Interviewer: What is the target, and what are the two sequences at the start?
Target: MKPPRSQRLQAIIARLHEGGYRVTPQREAILAAMADSPDHPTAEVVHRRLLPYIPDLSLATVYKTLTALKACGEVLELQFSNQDNRYDAARPKPHPHLICQGCGTVTDSDLPGVEAMALALAEATGYAITSHRLDFFGLCPACRARGAAD
Starting binder, 72 residues: GREEFERRMRELRAESARLDAEFVEKFKAARRNGLSSEEALRLALPPVDFEDRYFAEKSKILDEEFERRLRQ

A model of the two together, with the target as the first chain:
């Protein structure tokens, strides 16, 4: 028995339909994997995770689906290096990220005060602020513990 | 019979894999050249939607095998 669609997945599917995109069973599987992925996967990671269940899934289908999600505002495309972009469809609105320089783990963060800073800047400059990017680089607790284990 | 079905499925999957590898190479090259994800996708995808072709051909092979098995 398949689990029911989550509310997040249902919302994503509705947005894609409104945008004129066809949601095939393969594309729905990609959307479901993205909706529940807290670890900010690359397109190649998503593809690799689905291959055991969908052996004929192409990377092209994964990229097409992610590009459609981005066009609908339902995924955050994250560039932390010059290599493959990462994707966050669980939290598609801008929010801070923590990047571990030891292991590459990307962690979501809820930093209080970011909204207040945006409001203060808008007041001071007259800008209508629509987006932001705030990334912090360092070492996660596991990597700090490995370096301190001496 | 079954050998022909398996051969047709292998050939279809091999063609799909070749097309997908070509897409990945083109897409990554476009991204290295600074194109956005949207621009890179447009350049790397073939003019004919090979996803639709793949599933149409897969459905045909499966339907013909199902009909063959019913006659046995």
């Amino acid at each position: 028995m398949k689990p029911p669609r989550s509310q997040r997945l249902q919302a994503i599917i509705a947005r894609l339909h409104e945008g004129g995109y066809r949601v095939t069973p393969q594309r729905e599987a990609i959307l479901a994997a993205m909706a529940d992925s807290p670890d900010h996967p690359t397109a190649e990671v998503v593809h690799r995770r689905l291959l055991p269940y969908i052996p004929d899934l192409s990377l092209a289908t994964v990229y097409k689906t992610l590009t459609a999600l981005k066009a609908c505002g339902e995924v955050l495309e994250l560039q932390f290096s010059n290599q493959d972009n990462r994707y966050d469809a669980a939290r598609p609105k801008p929010h801070p990220h923590l990047i571990c320089q030891g292991c590459g783990t990307v962690t979501d963060s809820d930093l209080p005060g970011v909204e207040a800073m945006a409001l203060a800047l808008a007041e001071a400059t007259g800008y209508a602020i629509t987006s932001h990017r705030l990334d912090f680089f360092g070492l996660c607790p596991a990597c700090r513990a490995r370096g301190a284990a001496d | 019979g079954r050998e022909e079905f398996e051969r047709r499925m292998r050939e279809l999957r091999a063609e799909s894999a070749r097309l997908d590898a070509e897409f990945v190479e083109k897409f990554k090259a476009a991204r290295r050249n600074g194109l956005s994800s949207e621009e890179a996708l447009r350049l790397a995808l073939p003019p004919v939607d090979f996803e639709d072709r793949y599933f149409a051909e897969k459905s045909k092979i499966l339907d013909e095998e199902f009909e063959r098995r019913l006659r046995q």

Designer: It is a Fur family transcriptional regulator from Desulfovibrionaceae, perhaps only one domain of it. Proteins of this family typically bind DNA and control genes in response to metal ions.

Interviewer: What does the binding site look like?

Designer: It is mixed. Target L59, A60 and Y63 offer a greasy strip on a helix. Around it lie basic residues (R22, R27, K64, K70) and acidic ones (E44, D56, E77, D84). The binder covers this with three helices. Structures and outcomes alike are computed: we report predicted shifts in binding, and nothing here has been measured.

Interviewer: The first mutant is F23M+D49K. What do the old residues do?

Designer: In the template, F23 on helix 1 lies against target A60 and Y63, while D49, in a loop, forms a salt bridge with K64. The mutant scores far below the template, which stays. The model finds no pose it trusts, so there are no new contacts to read. Putting a lysine where an acid faced K64 probably hurts, but the two substitutions can't be separated.

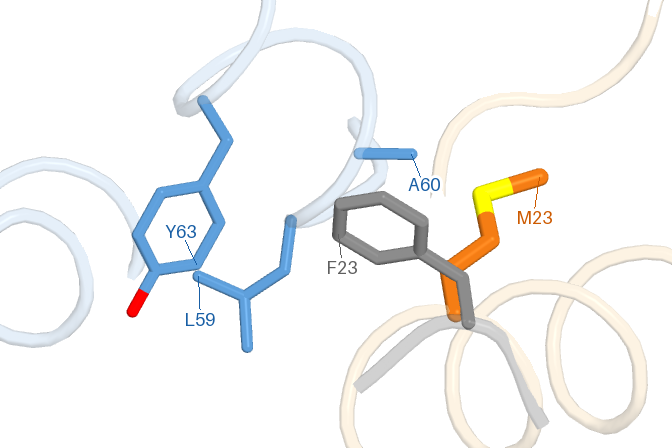
Close-up of F23M, laid onto the earlier design's pose, near target L59, A60 and Y63 (old side chain gray, new one orange, target blue). Each close-up shows one of several predicted models, with close polar atoms joined by dashes; the text goes by what most predictions agree on, which may be fewer bonds.

Interviewer: Next is L45D, in the loop after helix 2.

Designer: L45 rests on target K64. With aspartate there, predicted binding is improved, and L45D joins the template. D45 makes a salt bridge with K64, and an acid likely suits a lysine better than a greasy side chain does.

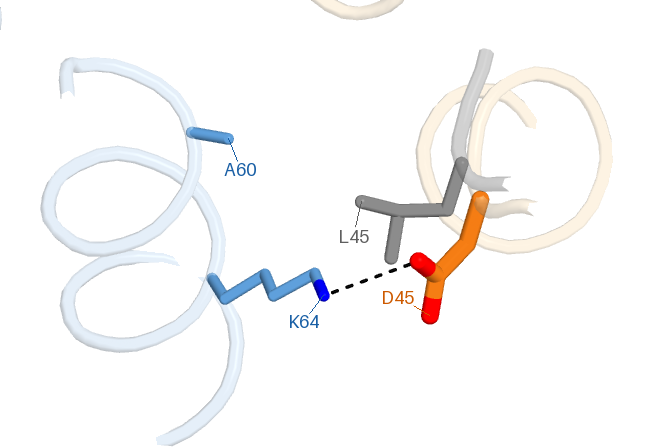
Close-up of L45D with target A60 and K64.

Interviewer: And D20I, on helix 1?

Designer: D20 touches target S58 and L59, and its side chain hydrogen-bonds to the backbone of L59 and A60. The mutant is a far poorer predicted binder, so the template is kept. No reliable pose emerges. Isoleucine can't make those hydrogen bonds, which is the likely cost.

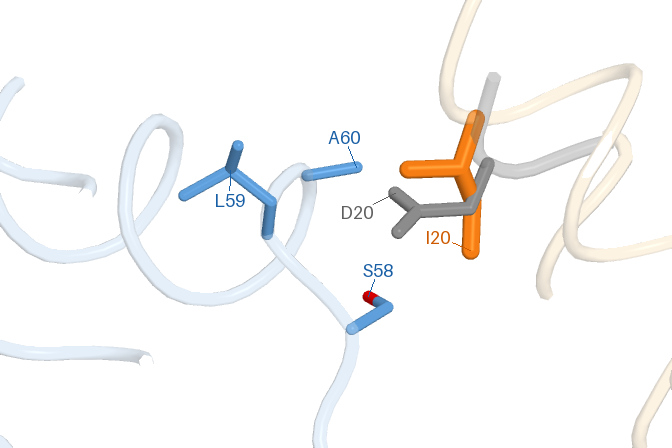
Close-up of D20I with target S58, L59 and A60.

Interviewer: D20V puts a smaller greasy residue at the same place. How does it do?

Designer: It is predicted to bind more weakly, though the drop is less severe than with isoleucine. The template is unchanged. V20 sits against S58 and A60 but, like isoleucine, has no side-chain hydrogen bond to give. Nearby, E38 also loses its contacts with T67 and K70.

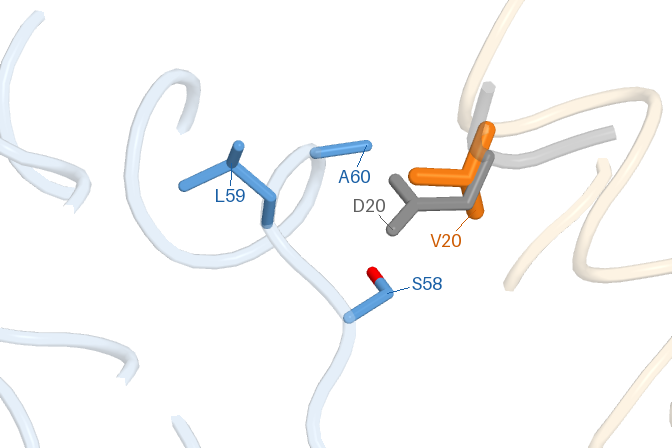
Close-up of D20V with target S58, L59 and A60.

Interviewer: Then F23N+D49E+Y54W.

Designer: F23 covers A60 and Y63, D49 pairs with R22 and K64, and Y54 on helix 3 touches and hydrogen-bonds to D56. Predicted binding is greatly reduced, and the template stands. Again the pose can't be trusted. D49E keeps the charge, so a plausible cost is swapping the aromatic F23 for polar asparagine, but this mixture can't prove it.

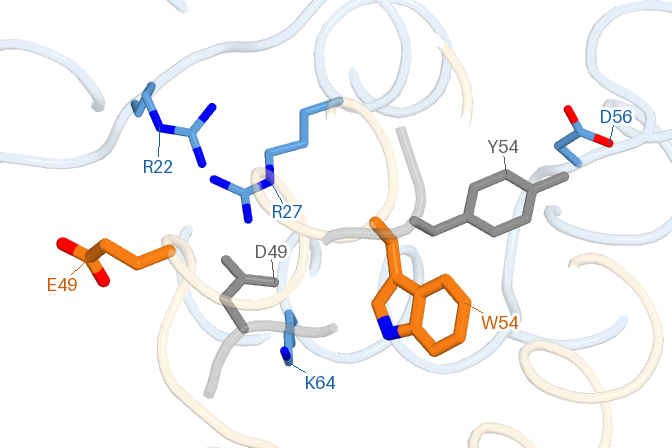
Close-up of Y54W and D49E, laid onto the earlier design's pose, near target R22, R27, D56 and K64.

Interviewer: What about F23G+E38K+F50M?

Designer: F23 plays the same part as before. E38, on helix 2, touches T67 and forms a salt bridge with K70, while F50 on helix 3 lies on A60. The mutant scores far below the template and is dropped, with no dependable pose. Glycine removes the whole side chain at 23, and K38 would bring a like charge towards K70; either could contribute.

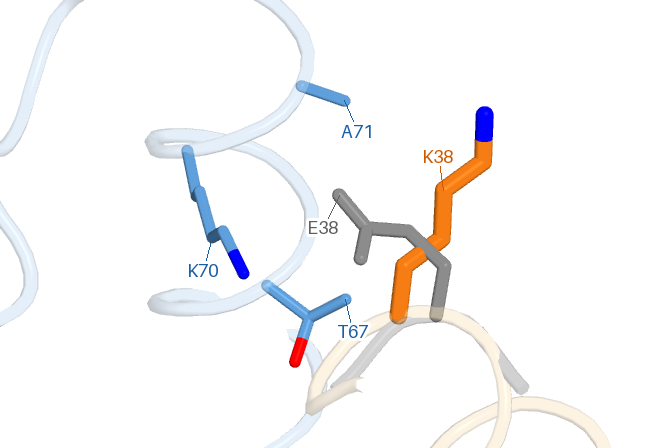
Close-up of E38K, laid onto the earlier design's pose, near target T67, K70 and A71.

Interviewer: F27Y+L41T is next.

Designer: F27 stacks on target Y63, and L41 lies against K64 and T67. This mutant is a better predicted binder, and both substitutions enter the template. Y27 stays on Y63, while T41 hydrogen-bonds to T67. A polar partner for that threonine may help, though the pair was only tried together.

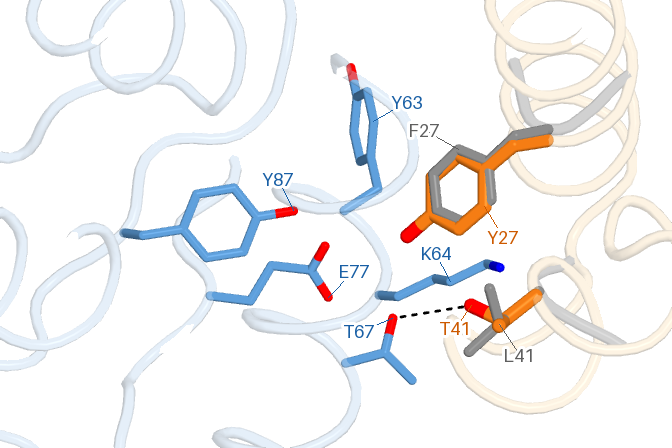
Close-up of L41T and F27Y with target Y63, K64, T67, E77 and Y87.

Interviewer: Now E51Y, on helix 3.

Designer: E51 pairs with target R27 and lies against T61. With tyrosine, the mutant is predicted to bind far worse, and the template remains. Y51 only grazes A60 and K64, and F50 comes off A60. The likely reason is that tyrosine carries no charge to answer R27 and finds little in exchange.

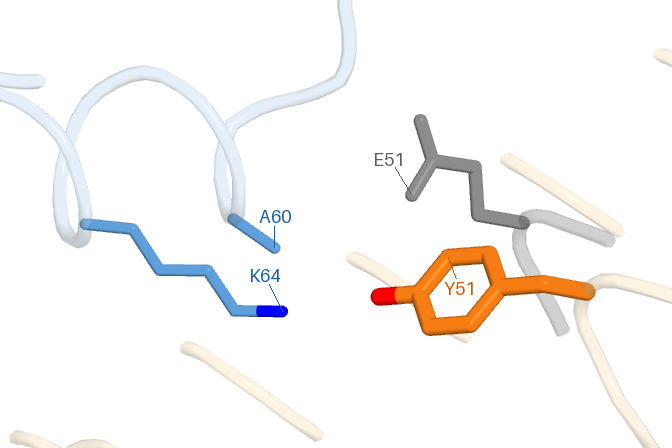
Close-up of E51Y, with the old binder laid onto the new pose, near target A60 and K64.

Interviewer: And R31P, on helix 1?

Designer: In the current template R31 forms a salt bridge with E77, although it also sits near the like-charged K70. Predicted binding falls a long way, so the template is retained. P31 makes only slight contact with N82. Proline has no charge for E77 and tends to disrupt a helix, so both may count.

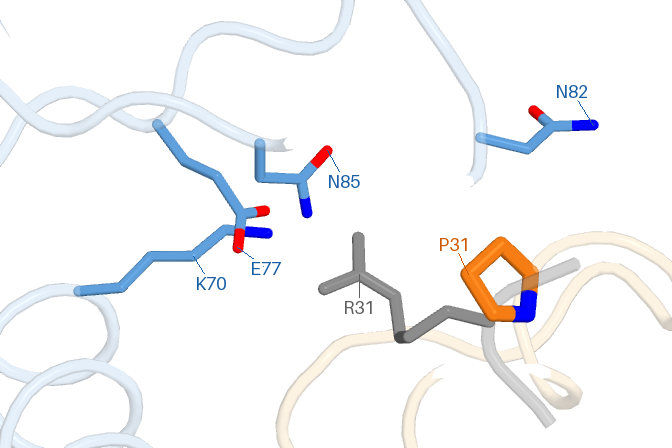
Close-up of R31P with target K70, E77, N82 and N85.

Interviewer: E51R goes back to position 51 and reverses the charge.

Designer: The residue replaced is the same E51, paired with R27 and touching T61. Predicted binding is essentially unchanged, and the template isn't replaced. R51 turns to other partners: its side chain hydrogen-bonds to S58 and to the backbone of D56. Those bonds probably offset the lost salt bridges, which include those of R13, D49 and D52.

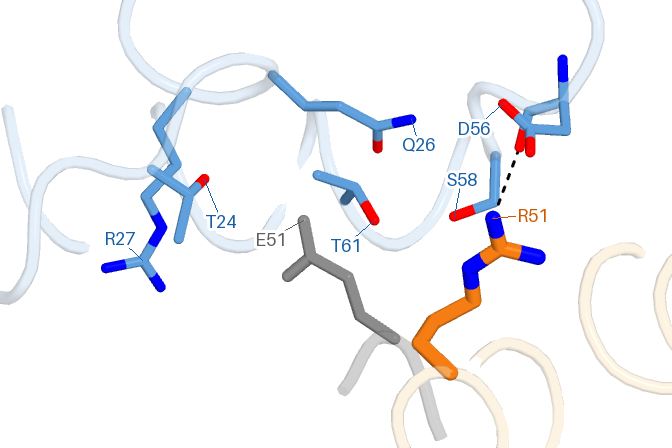
Close-up of E51R with target T24, Q26, R27, D56, S58 and T61.

Interviewer: K28Y+F55T+K58R?

Designer: K28 bridges to E44 and D84, F55 lies on Q26 and D56, and K58 pairs with D56. The mutant is a much poorer predicted binder, and the template holds. Y28 does find Y63 and D84, but T55 has no lasting contact and R58 hardly meets D56. Losing the aromatic bulk at 55 is one likely cost among several.

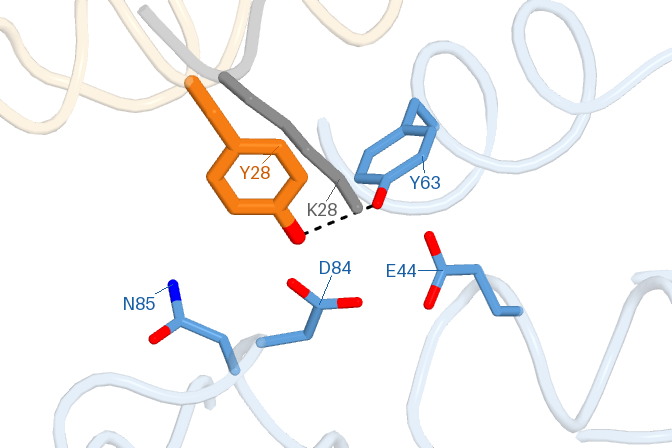
Close-up of K28Y with target E44, Y63, D84 and N85.

Interviewer: Then R31Q+E38Q+K58L.

Designer: R31 bridges to E77, E38 touches T67, and K58 pairs with D56. Together the substitutions score far below the template, which stays. Q31 keeps a hydrogen bond to E77, but Q38 and L58 make only faint contact. Three charges vanish at once, probably weakening the electrostatic fit, and no single one can be blamed.

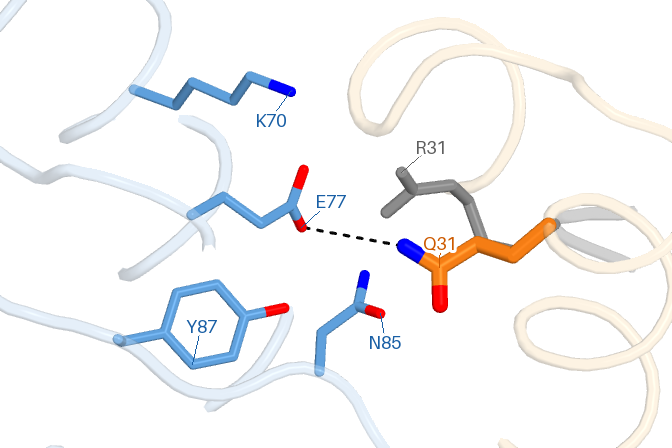
Close-up of R31Q with target K70, E77, N85 and Y87.

Interviewer: F23A+D52W+F55K?

Designer: F23 now covers A60 and K64, D52 pairs with R22, and F55 lies on Q26 and D56. The outcome is a large predicted loss, and the template is kept. A23 just reaches A60, while W52 and K55 hold no steady contact. Less aromatic surface is a reasonable explanation, shared with the lost acid at 52.

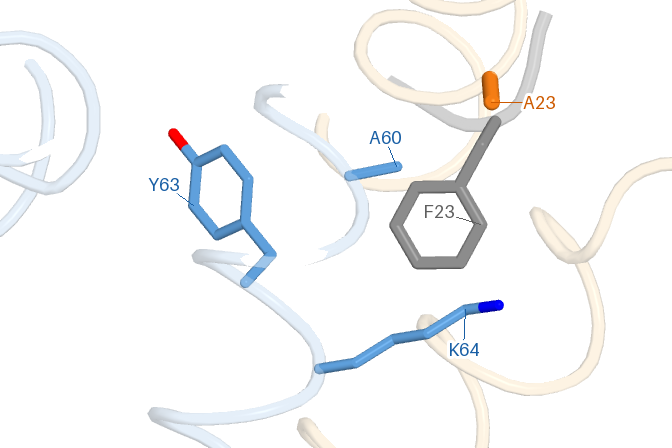
Close-up of F23A with target A60, Y63 and K64.

Interviewer: D49W+E51Q+K58R is another triple.

Designer: D49 and E51 both pair with R27, E51 also touches T61, and K58 pairs with D56. The mutant scores level with the template, so nothing is carried forward. W49 covers A60, T61 and K64, Q51 hydrogen-bonds to S58 and T61, and R58 keeps the salt bridge. The new contacts seem to make up for the lost charges.

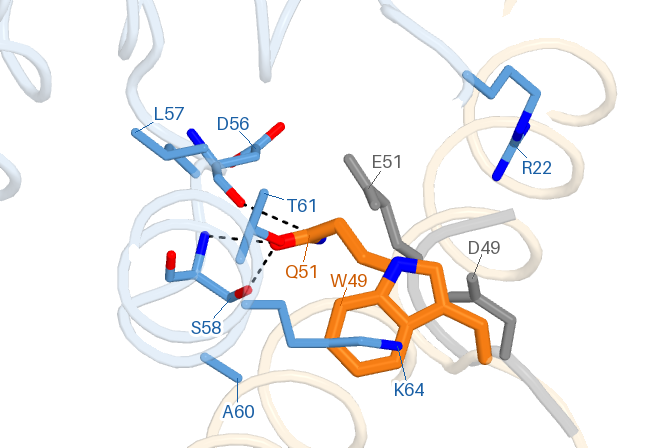
Close-up of E51Q and D49W with target R22, D56, L57, S58, A60, T61 and K64.

Interviewer: D45Y revisits position 45.

Designer: D45 is the template's salt-bridge partner for K64. Changed to tyrosine, it is predicted to bind far more weakly, and the template keeps D45. Y45 still lies against K64, so contact alone seems not to be enough; the missing negative charge is the likely reason.

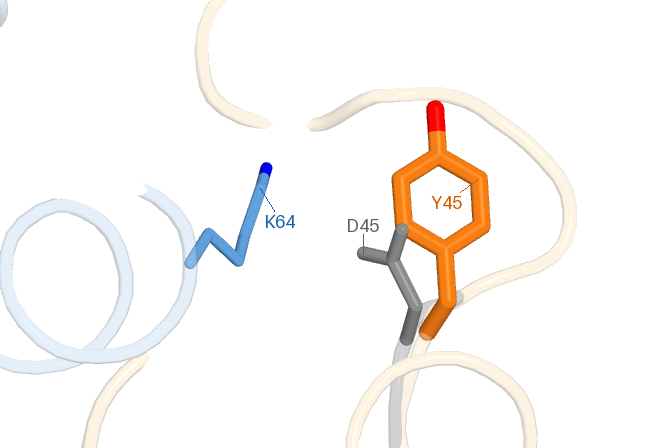
Close-up of D45Y with target K64.

Interviewer: D20V+V24Y+Y27W changes three helix 1 positions.

Designer: D20 hydrogen-bonds to the backbone of L59 and A60, V24 sits on L59 and Y63, and Y27 on Y63. Predicted binding is heavily reduced, and the template survives. No pose is credible. D20V was already worse alone, and two bulkier side chains may crowd the helix further.

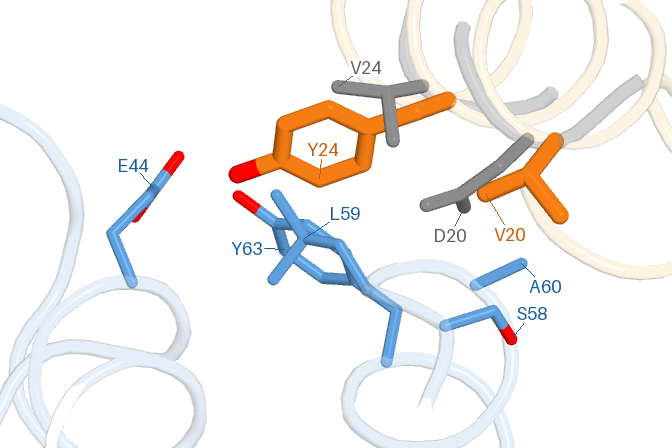
Close-up of D20V and V24Y, laid onto the earlier design's pose, near target E44, S58, L59, A60 and Y63.

Interviewer: And S16F+E25R+Y54F?

Designer: S16 and E25 have no steady contact with the target, while Y54 touches and hydrogen-bonds to D56. This one is predicted to bind more tightly, and all three substitutions enter the template. F16 reaches S58, R25 still touches nothing, and F54 stays on D56 without the hydrogen bond. The extra aromatic surface at 16 may help, but it was never tested alone.

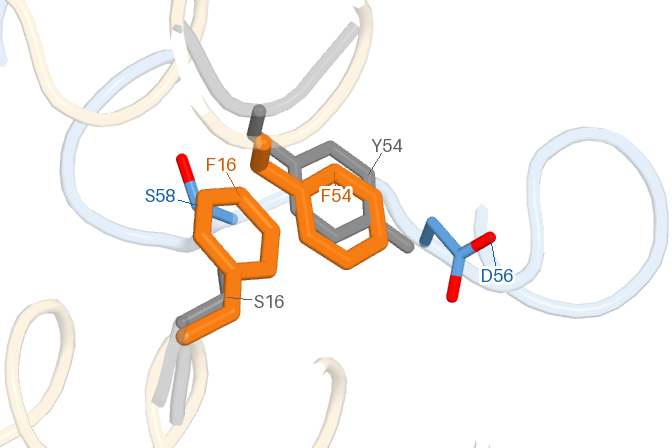
Close-up of Y54F and S16F with target D56 and S58.

Interviewer: That was the last mutant. Which design is best overall?

Designer: The template as it now stands, carrying S16F+E25R+F27Y+L41T+L45D+Y54F. It is predicted to bind far better than the starting design.
Final binder: GREEFERRMRELRAEFARLDAEFVRKYKAARRNGLSSEEATRLADPPVDFEDRFFAEKSKILDEEFERRLRQ

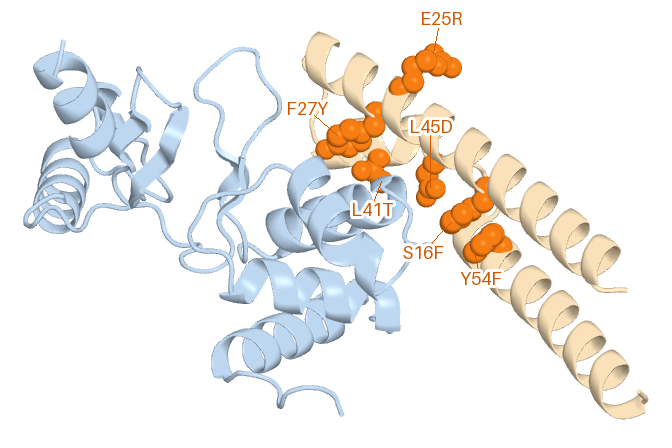
The whole final complex, target pale blue and binder pale orange, with the side chains that differ from the start as orange spheres.

Interviewer: So what does this target want from a binder?

Designer: The predictions favor an acid at two places above all. Position 20 wants aspartate, to hydrogen-bond to the backbone of L59 and A60; isoleucine and valine each lose on their own. Position 45 wants aspartate facing K64, since leucine and tyrosine both do worse.

Interviewer: And the greasy strip?

Designer: Aromatics look right there: phenylalanine at 23 and 50 over A60, and tyrosine at 27 on Y63. Every replacement at 23 loses, but always in company, so that lesson is probable rather than proven. The same caution covers phenylalanine at 55, beside Q26 and D56.

Interviewer: Where is there freedom, and what should be avoided?

Designer: Position 51 accepts glutamate or arginine, and glutamine in one level-scoring triple, but not tyrosine; it seems to want a side chain that finds polar partners. Keep arginine at 31 near E77, and avoid proline there. Lysine at 28 suits E44 and D84, and a basic residue at 58 suits D56, though these were tested only in mixtures. An acid at 49 can pair with R22, yet tryptophan passes in one combination. Phenylalanine at 16 and 54 and threonine at 41 came in with winning groups, so their separate worth remains open.